# Fitting a nanobody to a Haloarchaeobius MTH865 family protein

How can a binder cover exposed nonpolar side chains without stranding the charged groups around them away from water? That is the problem posed by this largely helical site on an MTH865 family protein from Haloarchaeobius.

Target: MDDDAVERELRAQLTAALESAEYPVADPFDLVPAIPGGPQTRFEVGEERYSAMELAVRLADYQSFPYESVDEVVDDVIAAMREEGLL

Starting nanobody: QVQLQESGGGLVQAGGSLRLSCAASGRTFSNLQFGWFRQAPGKEREFVAAVGPNGGRTYNADSVKGRFTISRDNAKNTVSLQMNSLKPEDTAVYYCAAILVRSSDSPNKGYWGQGTQVTVSS

This is the structural model for those sequences.
Amino acid sequence: MDDDAVERELRAQLTAALESAEYPVADPFDLVPAIPGGPQTRFEVGEERYSAMELAVRLADYQSFPYESVDEVVDDVIAAMREEGLL
Amino acid sequence: QVQLQESGGGLVQAGGSLRLSCAASGRTFSNLQFGWFRQAPGKEREFVAAVGPNGGRTYNADSVKGRFTISRDNAKNTVSLQMNSLKPEDTAVYYCAAILVRSSDSPNKGYWGQGTQVTVSS
Repeated sequence: MDDDAVERELRAQLTAALESAEYPVADPFDLVPAIPGGPQTRFEVGEERYSAMELAVRLADYQSFPYESVDEVVDDVIAAMREEGLL
Repeated sequence: QVQLQESGGGLVQAGGSLRLSCAASGRTFSNLQFGWFRQAPGKEREFVAAVGPNGGRTYNADSVKGRFTISRDNAKNTVSLQMNSLKPEDTAVYYCAAILVRSSDSPNKGYWGQGTQVTVSS
């Protein structure tokens, strides 16, 4: 799977998981627990998988709450994952 | 700067109990969210439990529900994981993690501890 396809699939997974949160969200505990599968939900990134809560910790330095919409948080997660070399 | 130090790991027989502790040093903060993760050899790191900044909301992974309880003591700036009814599959290195929730317009900060070994013998 090429890099564009990996990012596209990840964006779809993140959007589906995070659209259930009540926006604006003020911190990770407003966001990660809103995921239907909870904090242990895993996201597929190519051949790797990451739990939602692990990503919340690893990407914390790149996230700036509050977020006003699902698109805003997903954009920041994607950018953070690129900076961390996870994409 | 926050540093996390786990303690309480060790060897225990199946069915036994252990209590892990995680002390946050550098600064004491009600703004920390805490979590426990674990990683067995050859496996992905797995979420175990989490507790929010005010100690109100907690979450547990399905594999440990009913057996493990996360709690926090804001006066001591520590978080604990009470592990009951331990099974051999709970054998892993357990890591404390924290997120320092910052004010608006500032990125949060994430921290990891060094890990403490828990071994459950059959």

All structures and outcomes here are computed, not measured, and real binding may differ. Numbering is sequential along each chain and follows no antibody scheme. Each mutant is made from, and compared with, the best design so far, called the reference.

## The CDR loops and the target's helices

Q: Where does the Q33E, I99T mutant stand relative to the reference?

A: Behind it in predicted binding. In the reference, binder Gln33 rests against target Phe29, and binder Ile99 against target Ala56 and Val57. Threonine may cover that nonpolar patch less well, but the mutant cannot be placed reliably, and neither substitution can be singled out.

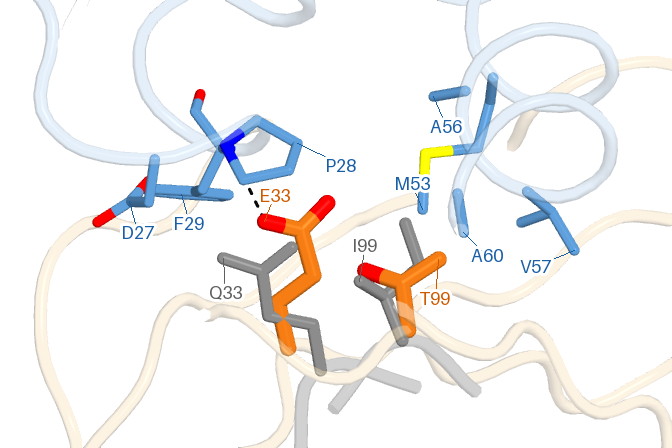
Q33E and I99T near target Phe29, Ala56 and Val57, with old side chains gray, new ones orange and target residues blue. These views use one predicted model apiece and draw its polar contacts as dashes; a bond that most other predictions lack is treated as absent in the text.

Q: What do Y59M and K109V do to affinity?

A: They are predicted to reduce it. Binder Tyr59 lies against target Phe29, Pro33 and Pro39, while binder Lys109 only grazes the target. Methionine may fit those rings less well, though the mutant's pose is uncertain.

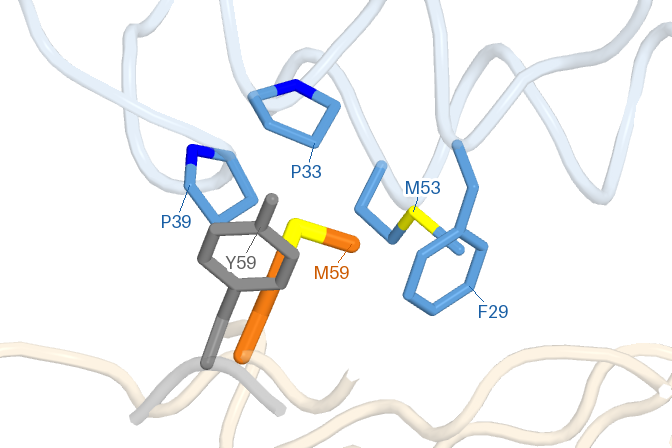
Y59M beside target Phe29, Pro33 and Pro39.

Q: Would Y59N with G110R disrupt binding?

A: Yes, severely, in the prediction. The binder gives up both the Tyr59 ring and Gly110, whose backbone hydrogen-bonds to target Asp61. No dependable pose shows what the replacements do.

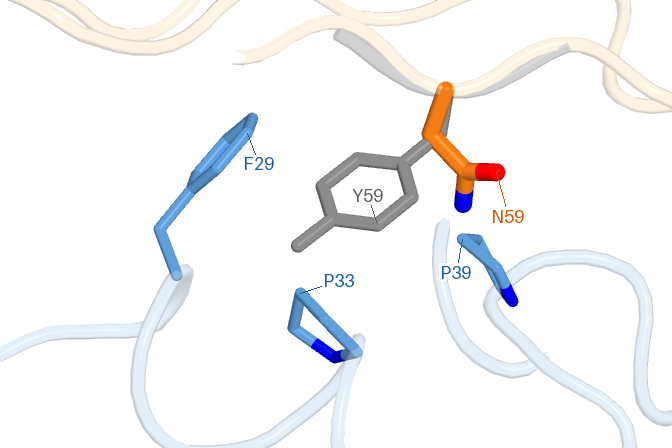
Y59N, overlaid on the reference pose, with target Phe29, Pro33 and Pro39.

Q: Is V101T with K109R a gain-of-affinity pair?

A: No, expected affinity is about the same. Binder residue 101 still only skims target Asp27, and arginine keeps lysine's charge and faint contact with target Ala60 and Asp61. Neither substitution is retained.

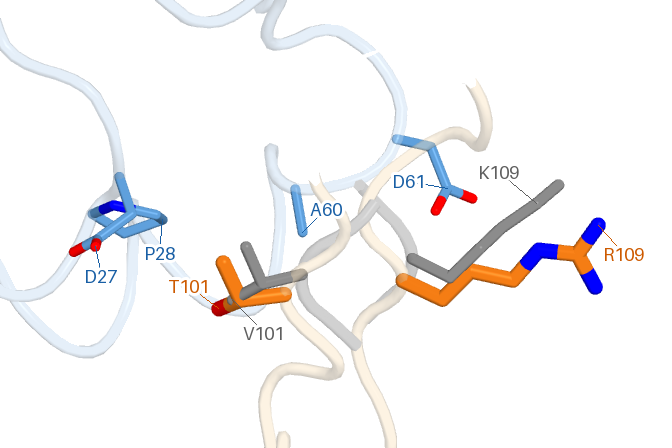
V101T and K109R near target Asp27, Pro28, Ala60 and Asp61.

## Around target Asp27 and Asp61

Q: How does P53R compare with the reference?

A: It is far ahead in predicted binding and becomes the new reference. Pro53 in the binder's CDR2 has no steady partner, whereas the long, positive arginine forms a salt bridge with target Asp27. Binder Gln33 also gains a hydrogen bond to that aspartate, while binder Asp62 loses its backbone bond to target Gln40.

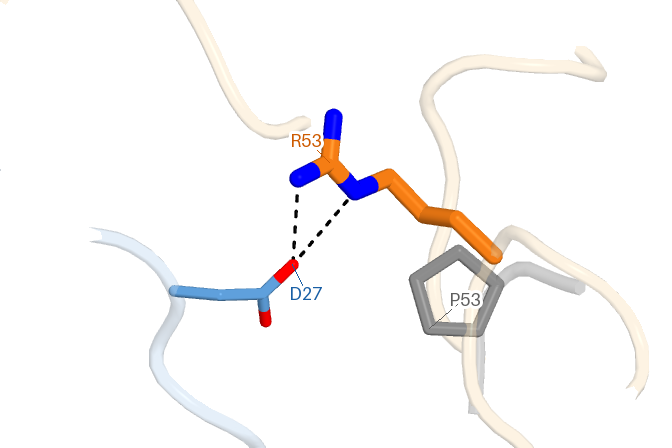
P53R beside target Asp27.

Q: What happens to affinity with Y59I and G110D?

A: Computed affinity falls sharply. Binder Ile59 keeps tyrosine's contacts with target Phe29, Pro33 and Pro39, but not Val32. Binder Asp110 loses the backbone bond to target Asp61, perhaps through charge repulsion. The pose shifts, and the losses include binder Arg45's salt bridge to target Glu54.

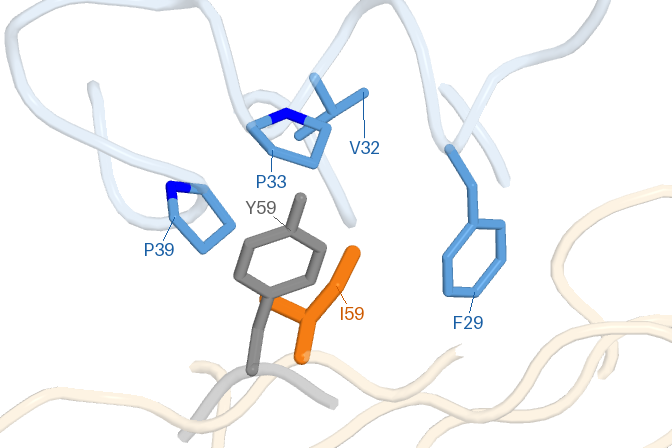
Y59I among target Phe29, Val32, Pro33 and Pro39.

Q: Would R53S disrupt binding?

A: Yes, modelled binding weakens. Short, neutral serine hardly reaches target Asp27, which supports the salt bridge as the source of arginine's advantage.

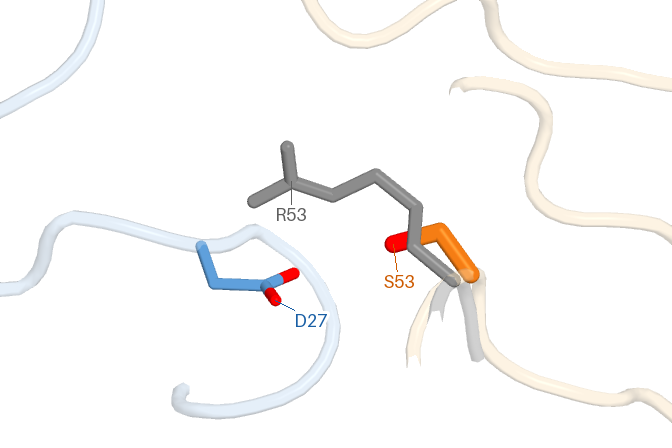
R53S beside target Asp27.

Q: Do A98L and N108H bring a gain in affinity?

A: No, a large loss is predicted. Binder Asn108 pairs its backbone with those of target Ala60 and Gln63; binder His108 instead makes a backbone hydrogen bond to target Asp61, in a shifted pose. Binder residue 98 stays marginal to target Val57. The lost pairing is a plausible cause, though either substitution could trigger it.

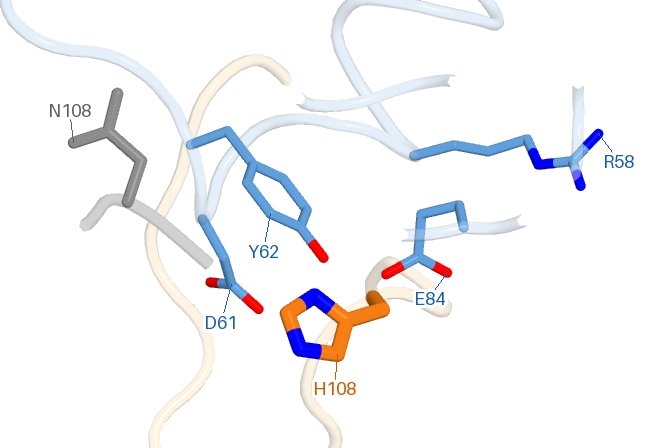
N108H, with the old binder overlaid on the new pose, near target Arg58, Asp61, Tyr62 and Glu84.

## Around target Phe29

Q: Where does G52I with S104L stand?

A: Far behind the reference in computed binding. Binder Ile52 meets target Phe29, Pro33 and Met53, where glycine only brushes Phe29, and binder residue 104 stays peripheral. However, binder Arg57 loses its hold on target Phe29, and binder Glu44 its salt bridge to target Arg42. The added bulk may displace better contacts.

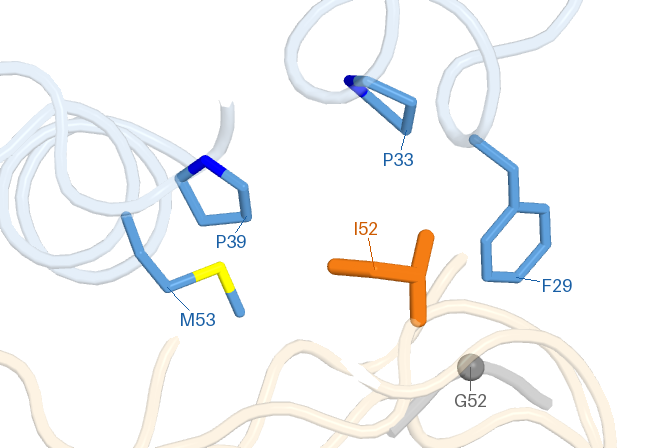
G52I, with the old binder overlaid on the new pose, near target Phe29, Pro33 and Met53.

Q: What does A50G do to affinity?

A: It leaves predicted affinity about level and is not kept. Removing the methyl group loosens contact with target Phe29, which binder Arg57 also releases. A new hydrogen bond from binder Tyr59 to the backbone of target Phe29 may compensate.

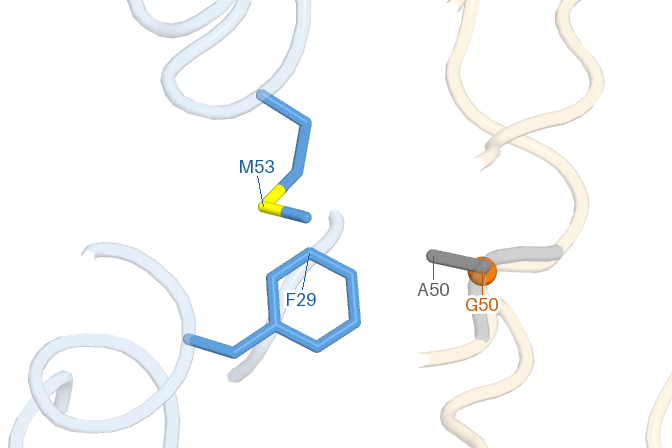
A50G near target Phe29 and Met53.

Q: Would G52S with Y111F disrupt binding?

A: No, modelled binding looks undisturbed, and the reference stays. Binder Ser52 settles against target Phe29, apparently small enough to fit. Binder Phe111, like the tyrosine before it, only grazes target Val57.

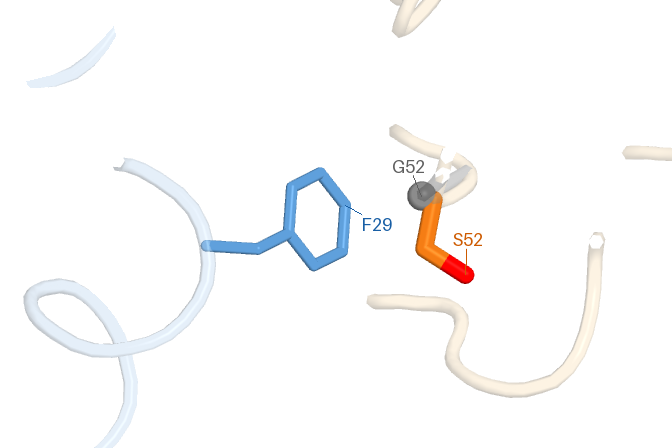
G52S beside target Phe29.

Q: Is V51G a gain-of-affinity substitution?

A: No, expected affinity drops greatly, and no reliable pose emerges. Binder Val51 scarcely meets target Phe29, so contacts do not explain this. Valine may instead support the shape of CDR2.

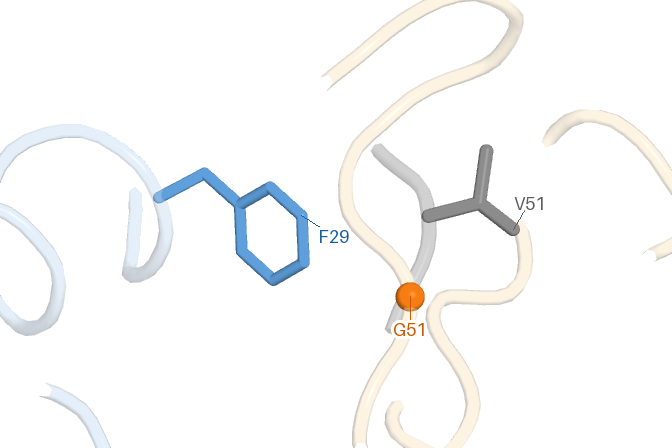
V51G near target Phe29.

Q: Where does Q33I stand against the reference?

A: Ahead in predicted binding, so it is carried forward. Isoleucine gives up glutamine's hydrogen bond to target Asp27 but covers target Pro28 as well as Phe29, rings that probably suit a nonpolar neighbor. Binder Ala50 also reaches target Met53, and binder Asp62 regains its backbone bond to target Gln40.

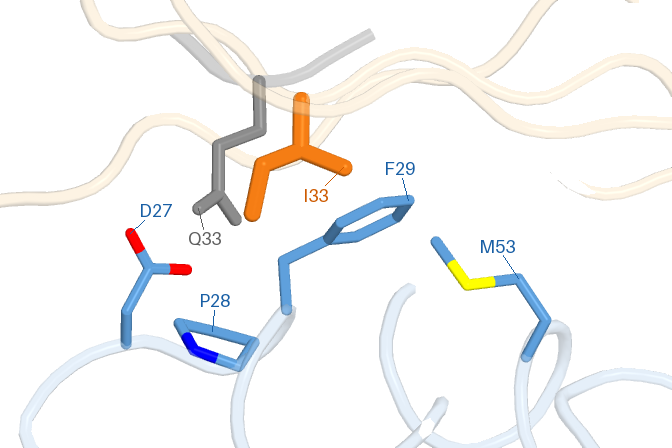
Q33I near target Asp27, Pro28 and Phe29.

## CDR3 and the target's Phe65 loop

Q: What do S104P and D105G do to affinity?

A: They raise computed affinity, and both join the reference. Binder Asp105 only skims target Ser64, whereas Gly105 makes a backbone-to-backbone hydrogen bond with target Phe65. Binder Pro104, like serine, has little contact. Glycine's flexibility and proline's rigidity may together shape the loop, but their contributions cannot be separated.

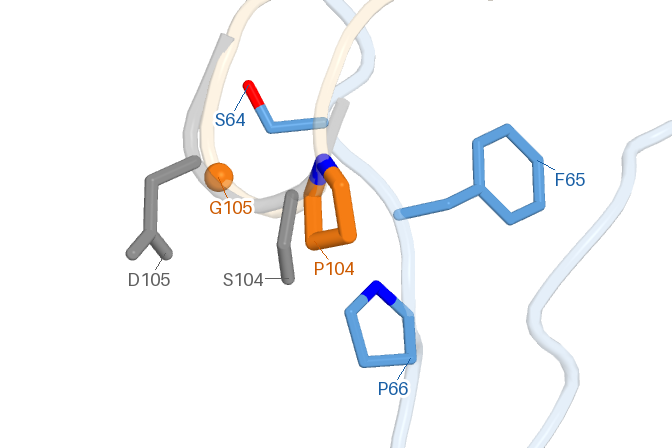
S104P and D105G beside target Ser64, Phe65 and Pro66.

## The CDR2 face and its surroundings

Q: Would R53L disrupt binding?

A: Yes, binding is predicted to weaken. Leucine cannot replace the salt bridge to target Asp27 and finds no lasting contact, while binder Val101 loses its contact with target Pro28. Bulk without charge seems insufficient here.

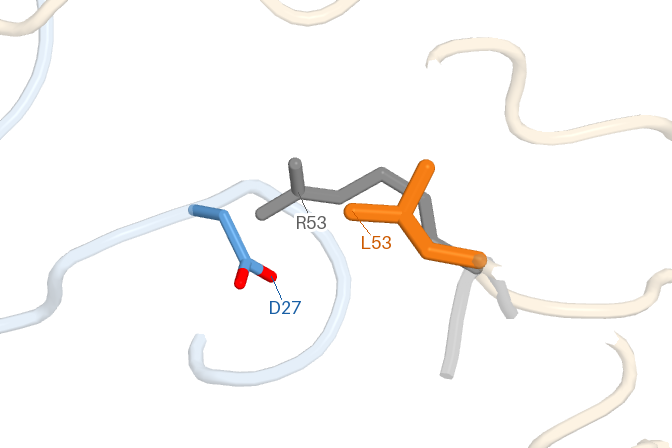
R53L near target Asp27.

Q: Is Y59F with A97M a gain-of-affinity pair?

A: No, modelled affinity is much lower. Binder Phe59 keeps target Pro39 but loses Phe29 and Pro33. Binder Met97 adds target Met53 to alanine's contact with target Val57, which binder Phe37 no longer covers. Crowding by methionine, the missing hydroxyl, or both could be responsible.

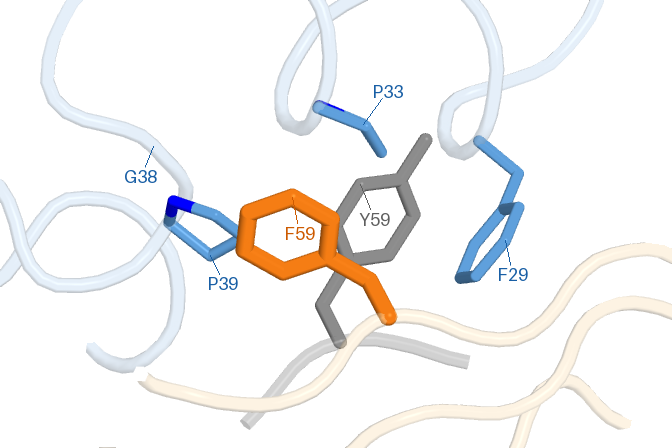
Y59F near target Phe29, Pro33 and Pro39.

Q: How does R57F compare with the reference?

A: It falls behind in predicted binding. Phenylalanine still lies against target Phe29, but cannot supply arginine's hydrogen bond to that residue's backbone or its salt bridge to target Asp30.

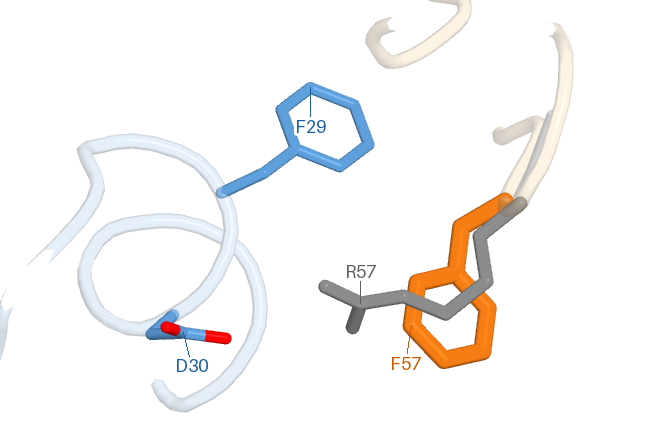
R57F beside target Phe29 and Asp30.

## The whole interface

The best design carries Q33I, P53R, S104P and D105G. It is predicted to bind far better than the start, with a confidently modelled interface.

Final nanobody: QVQLQESGGGLVQAGGSLRLSCAASGRTFSNLIFGWFRQAPGKEREFVAAVGRNGGRTYNADSVKGRFTISRDNAKNTVSLQMNSLKPEDTAVYYCAAILVRSPGSPNKGYWGQGTQVTVSS

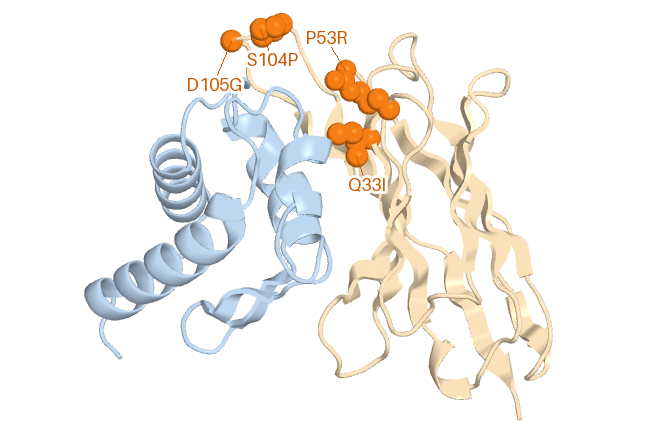
The final complex, with the target pale blue, the binder pale orange and side chains that differ from the start as orange spheres.

The predictions favor nonpolar cover bordered by positive charge. Binder Arg53 and Arg57 pair with target Asp27 and Asp30, and every uncharged alternative tried fares worse. Nonpolar binder Ile33 suits target Pro28 and Phe29. Binder Phe37, Phe47, Ala97, Ile99 and Trp112 cover the target helix bearing Met53 and Val57, while binder Glu44 pairs with target Arg42 and Arg49. In CDR3, Gly105, Asn108 and Gly110 supply backbone hydrogen bonds.

The predictions also favor keeping binder Val51 and argue against glycine there. More tentatively, because the evidence comes from paired substitutions, they discourage replacing binder Tyr59, Ile99, Asn108 or Gly110, or placing bulky side chains at binder positions 52, 97 and 98.